User: How does the starting design sit on its target, the zinc- or iron-chelating domain-containing protein from Bradyrhizobium?

Target: MGTSDERQCGDCTLCCKVMAIEALAKPVGRWCTHCKPGRGCAIYAGRPAECEAFTCLWLADGLLDQRWKPSRSKLVVTTSEDGVEIRCDPGSPNAWRREPYAAEIRAWAEEGERNDMTVVVIIGQRMILVTPEHEFDLGIIGPDERIVRELDGTKVVGATVVRATELDATSDVGGARSTG

Starting nanobody: EVQLQASGGGFVQPGGSLRLSCAASGYTRGIFAMGWFRQAPGKEREFVSAIRIFLGRKTYYADSVKGRFTISRDNSKNTVYLQMNSLRAEDTATYYCAPVDIRTLRVAPEDYDYWGQGTQVTVSS

Modelled complex:
Amino acid sequence: MGTSDERQCGDCTLCCKVMAIEALAKPVGRWCTHCKPGRGCAIYAGRPAECEAFTCLWLADGLLDQRWKPSRSKLVVTTSEDGVEIRCDPGSPNAWRREPYAAEIRAWAEEGERNDMTVVVIIGQRMILVTPEHEFDLGIIGPDERIVRELDGTKVVGATVVRATELDATSDVGGARSTG
Amino acid sequence: EVQLQASGGGFVQPGGSLRLSCAASGYTRGIFAMGWFRQAPGKEREFVSAIRIFLGRKTYYADSVKGRFTISRDNSKNTVYLQMNSLRAEDTATYYCAPVDIRTLRVAPEDYDYWGQGTQVTVSS
Repeated sequence: MGTSDERQCGDCTLCCKVMAIEALAKPVGRWCTHCKPGRGCAIYAGRPAECEAFTCLWLADGLLDQRWKPSRSKLVVTTSEDGVEIRCDPGSPNAWRREPYAAEIRAWAEEGERNDMTVVVIIGQRMILVTPEHEFDLGIIGPDERIVRELDGTKVVGATVVRATELDATSDVGGARSTG
Repeated sequence: EVQLQASGGGFVQPGGSLRLSCAASGYTRGIFAMGWFRQAPGKEREFVSAIRIFLGRKTYYADSVKGRFTISRDNSKNTVYLQMNSLRAEDTATYYCAPVDIRTLRVAPEDYDYWGQGTQVTVSS
């Protein structure tokens, strides 16, 4: 891999708050009942498969520097087939707007537009699609809902929310990135 | 689906150079890195090099090519190049470009089967 030492979570537990855990019926934005915040998971050896498979981008990818460690930034960055998701601790809802995070998120949005990838900030259940020229605040998004972008060429000029079962590709819209 | 087209192979003497190109002909949705694999007769396909195309520009190289090969991309990120210098007979192979999982340096997705014909590189005196 690319580093001399692998990163470790240490005292970072923020993913236990911001990520949903279906196996435990744990909603986004609330501490998992098995988590001791700032200390770790009480059931680590027997954690659900989705937790075992999860690795935040800071941990997995040495390109994000130490300021991006979730315990410091209040942001958990992950990737999906549609792009990048920045999950902000609901207790620090403006963390993503502070420097250096704001500038880097905008740079990622510029790259995303060139690569047909989305950049989404998630605060609890609230989603904001970030593009180079706009922020589309989509409000509360449920697990069965998807973002549909309206494109003018490669530029995102609008965004709406649809149910995943009602997805319709009748226009030149890039489709919801989270439909996985 | 993304369509990747490799080109630029040829015949070259040991110590020579070639430049391979990998062009994407569609959207690169779901592709965070692209790179090169090669397969010599009687051997399994092996990773050669990769470059990130989203969230940075970090490059990756197999030990056997490090220092001799350089991967790069253009500003549009539609094309990835592999500059191969100081070529050796053991570099003889068919070279394929494909999406890469930067965590494992394997093809992504794991069941990827759209390798195409590749481009032949032959190094011989």

Reply: Every structure and effect on binding here is computed, not measured. Numbering runs sequentially along each chain, not by an antibody scheme.

In CDR1, R29 forms a salt bridge with target D116, and F32 lies against target T79, S80, G83 and M117. In CDR2, F54 and L55 cover a largely nonpolar patch including target V84 and W108, while R52 pairs with target D61.

User: What happens with the edits F32Y, I53E and R103T?

Reply: F32 sits by the target's T79 strand, I53 grazes target N115, and R103 brushes target M1 and A60. Predicted binding is weaker, with no reliable pose. A negative charge at 53 may suit this acidic surface poorly, but the edits cannot be separated.

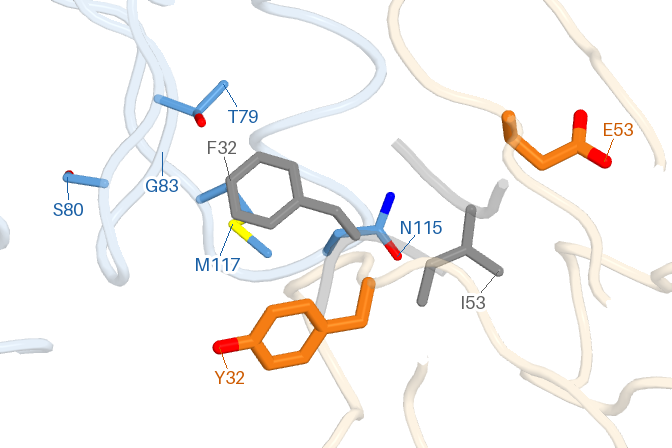
F32Y and I53E overlaid on the earlier pose near target T79, N115 and M117, with old side chains gray, new ones orange and target residues blue. In every panel, a dashed line is a polar contact in that particular model; the discussion ignores those that don't recur across predictions.

User: And G30S, I53L and L55I?

Reply: G30 shares a backbone hydrogen bond with target E81, I53 grazes target N115, and L55 rests on target V84 and W108. This variant is predicted to bind more weakly and has no dependable placement. Even modest shape changes may disturb these loops.

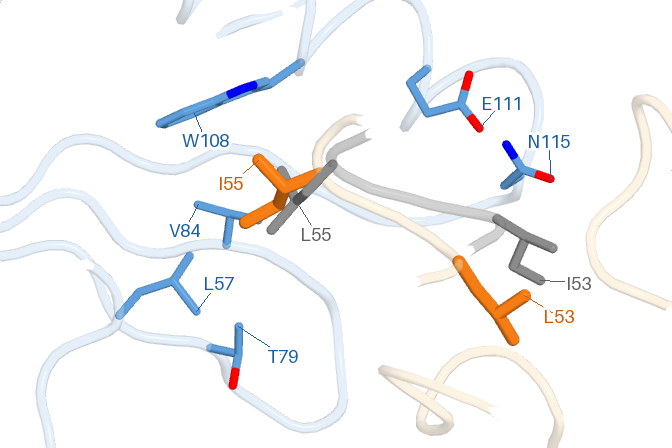
L55I and I53L near target V84, W108 and N115.

User: What about R29H with I102V?

Reply: R29 pairs with target D116 but lies near the like-charged target R177, and I102 skims target D61. Predicted binding is essentially unchanged, so neither edit is kept. H29 hydrogen-bonds to the D116 backbone and V102 still skims D61, suggesting the salt bridge is replaceable.

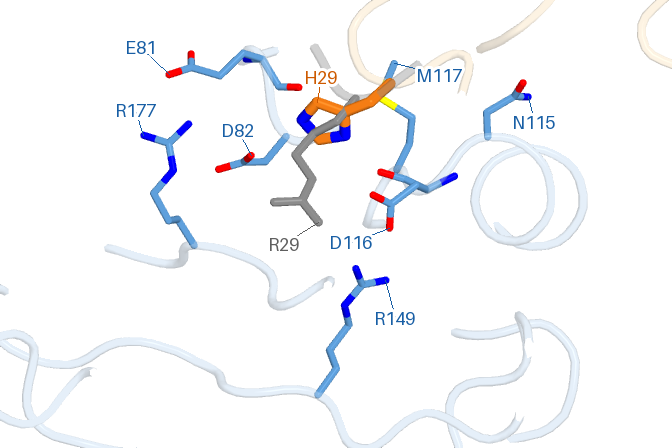
R29H beside target D116 and R177.

User: What if R29E reverses the charge facing target D116?

Reply: Predicted binding weakens, and the pose becomes uncertain. Glutamate probably repels D116, which a mostly neutral histidine would not.

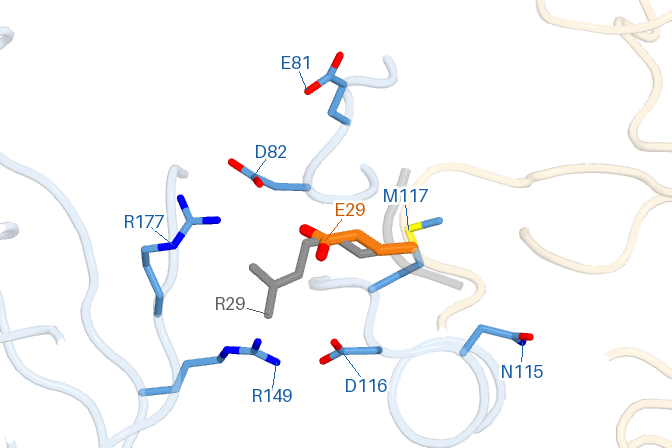
R29E near target E81, D82 and D116.

User: How do G30F, R52V and L55A fare?

Reply: G30 bonds to target E81, R52 pairs with target D61, and L55 covers target V84 and W108. The prediction is weaker binding, without a settled pose. Added bulk at 30, a lost salt bridge or reduced packing could each be responsible.

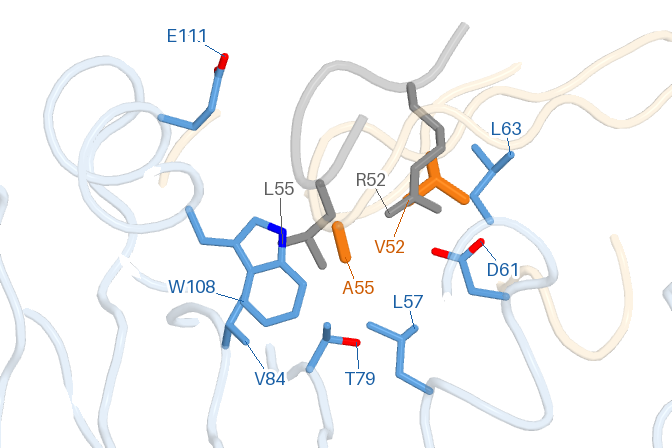
L55A and R52V near target D61, V84 and W108.

User: And L55R alone, at that contact with target V84 and W108?

Reply: It is expected to bind more weakly, and no convincing pose emerges. A long, charged side chain likely fits this nonpolar patch badly.

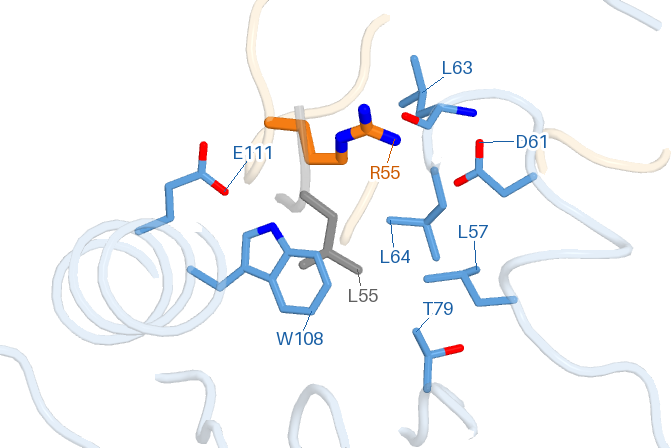
L55R overlaid on the earlier pose near target L57, W108 and E111.

User: What does F32Y do by itself, where F32 meets target T79, S80, G83 and M117?

Reply: Predicted binding is stronger, making this the current lead. Y32 keeps most of the packing and hydrogen-bonds to the target backbone at S80 and G83, so its hydroxyl probably anchors the ring. The earlier setback thus points to I53E, R103T or the combination.

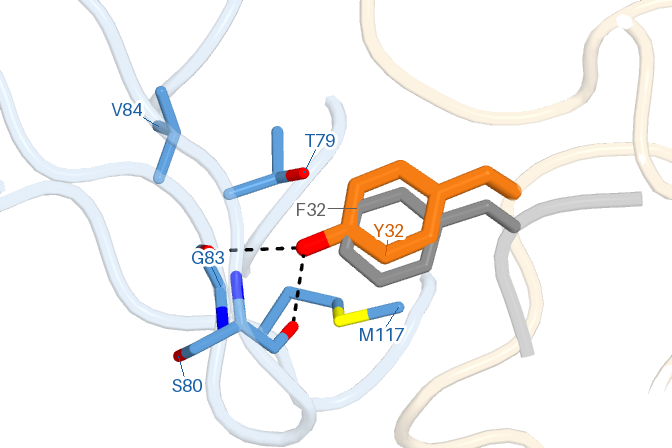
F32Y beside target T79, S80, G83 and M117.

User: What about adding I31L, L55I and R103M?

Reply: I31 brushes target M117, L55 covers target V84 and W108, and R103 leans on target A60. Modelled binding falls below the current lead's, with no trustworthy pose. Both variants containing L55I fare poorly, but neither isolates it.

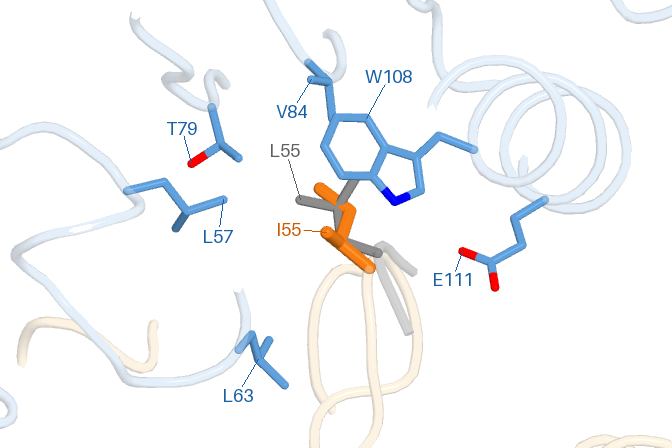
L55I near target L57, V84 and W108.

User: And R57S with R103V?

Reply: Binder R57 lies near target R114, and R103 rests on target A60. The pair strengthens predicted binding and joins Y32 in the current lead. S57 grazes target L63, V103 keeps the A60 contact, and binder R73 trades a salt bridge with target E111 for a hydrogen bond to target N115. Relieving repulsion from R114 may help, though credit belongs to the pair.

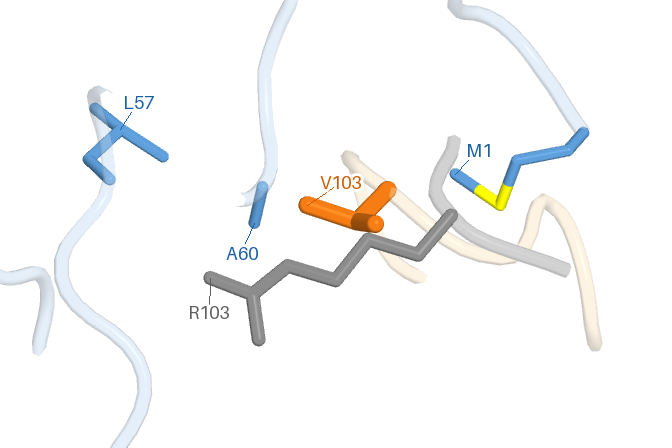
R103V near target M1, L57 and A60.

User: What does V103T do at that contact with target A60?

Reply: Predicted binding drops, so valine stays. T103 still touches A60, but binder F54 loses target W108 and binder R73 loses target N115. The polar replacement may shift the overall fit.

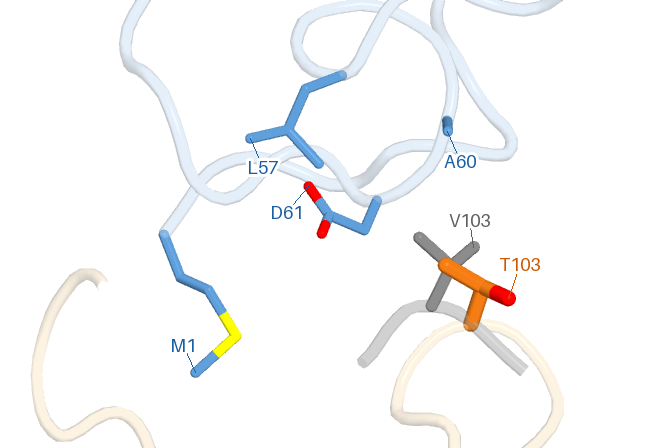
V103T near target A60 and D61.

User: And G56N, where the glycine backbone bonds to target E111?

Reply: Computed binding is weaker. Yet N56 keeps that bond and adds packing and a hydrogen bond with target W108, so the contacts do not explain the result.

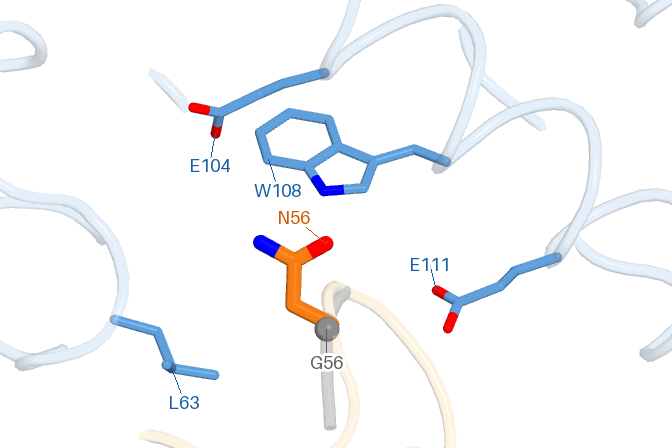
G56N beside target W108 and E111.

User: What comes of Y32I, S57A and V103Y?

Reply: Y32 bonds to target S80 and G83, S57 grazes target L63, and V103 rests on target A60. Predicted binding is far weaker, with no reliable pose. Losing the ring and hydroxyl at 32 is a plausible cause, although the other edits may contribute.

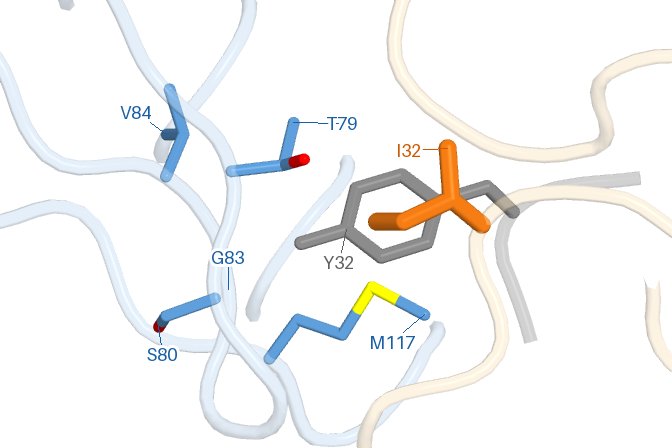
Y32I near target T79, S80 and G83.

User: How about T28Y, L55V and K58G?

Reply: T28 now only skims target N115, L55 covers target V84 and W108, and K58 lies on target L63. Stronger binding is predicted, and all three enter the current lead. Y28 packs against N115 and bonds to it through its own backbone, V55 also reaches target L57, and G58 only grazes L63. Binder Y27 and Y60 gain packing, while binder G30 and G56 lose their backbone bonds. The loops may settle into a snugger fit, with no single edit clearly responsible.

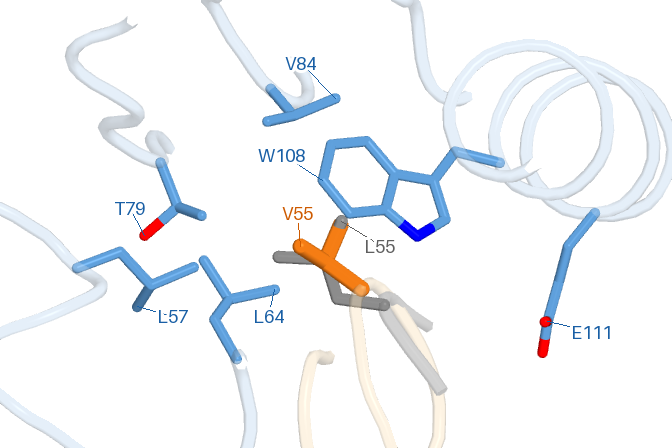
L55V near target L57, V84 and W108.

User: What does F54N do?

Reply: F54 lies across target V84, W108, E111, G112 and M117. Predicted binding becomes much weaker, and the pose is unresolved. A small polar amide probably cannot fill the space the ring occupies.

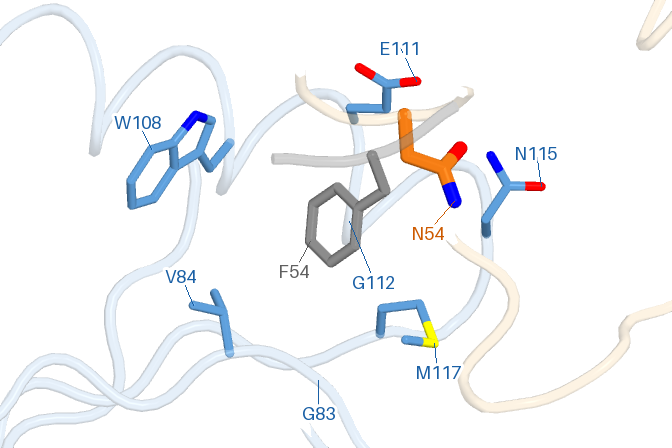
F54N overlaid on the earlier pose near target V84, W108 and M117.

User: And G30A, where glycine now only brushes target E81 and M117?

Reply: The predicted loss of binding is large, with no dependable placement. Such light contacts do not account for it. The loop may need glycine's backbone freedom or lack room for a side chain, consistent with the serine and phenylalanine variants.

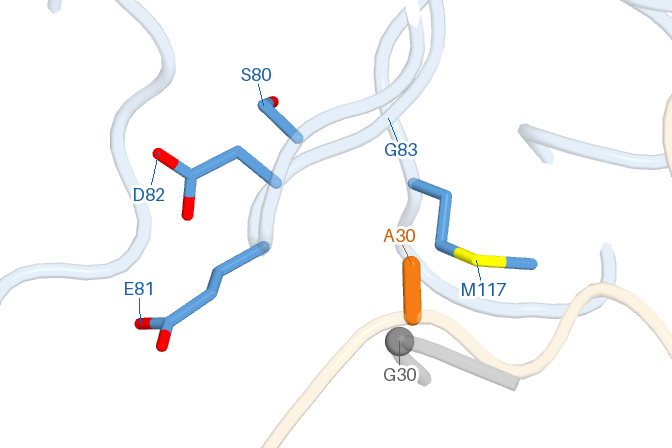
G30A near target E81, G83 and M117.

User: What about V103T, A108L and P109N together?

Reply: V103 now grazes target M1, G2 and A60, while binder A108 and P109 make no lasting contact. Predicted binding is stronger, and this becomes the current lead. T103 rests against target D61, while L108 and N109 stay off the target. Binder S57 gains a backbone bond with target L63 and binder N75 meets target E111, though F54 loses target V84 and R73 loses its regained salt bridge to E111. Since V103T alone was unfavorable earlier, its effect may depend on the surrounding loops.

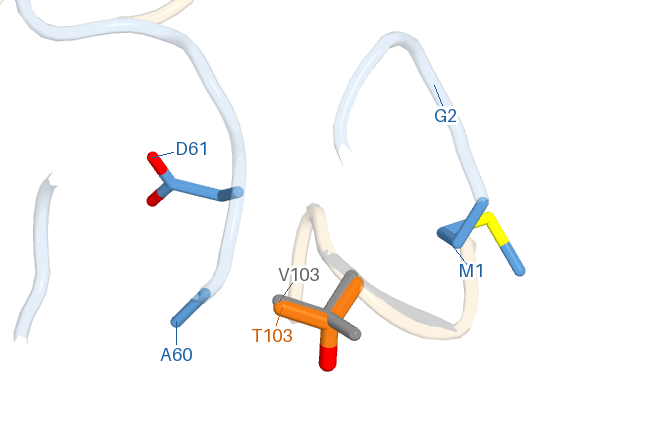
V103T near target M1, A60 and D61.

User: Which design is best overall?

Reply: That variant, with a confidently modelled interface and far stronger predicted binding than the start. It carries T28Y, F32Y, L55V, R57S, K58G, R103T, A108L and P109N.

Final nanobody: EVQLQASGGGFVQPGGSLRLSCAASGYYRGIYAMGWFRQAPGKEREFVSAIRIFVGSGTYYADSVKGRFTISRDNSKNTVYLQMNSLRAEDTATYYCAPVDITTLRVLNEDYDYWGQGTQVTVSS

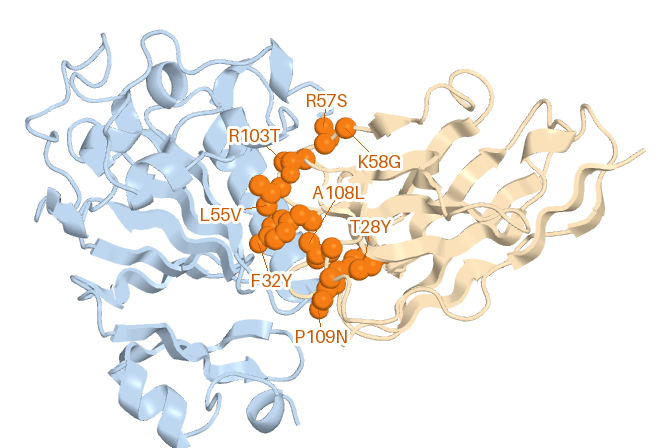
The final complex, with the target pale blue, the binder pale orange and side chains that differ from the start as orange spheres.

User: What does this target want from a binder?

Reply: The predictions favor tyrosine at binder position 32, bonding to the target backbone at S80 and G83, and phenylalanine at 54 against target W108 and M117. Position 55 suits leucine or valine on target V84 and W108, and glycine is favored at 30 and 56. The best design also pairs R29 with target D116 and R52 with target D61, and lays Y27 and Y28 against target N115. The preference at 103 appears to depend on context.

The predictions argue against negative charge at 29, a side chain at 30, a small polar residue at 54, arginine at 55 and asparagine at 56. Positive charge near target R114 may also be worth avoiding.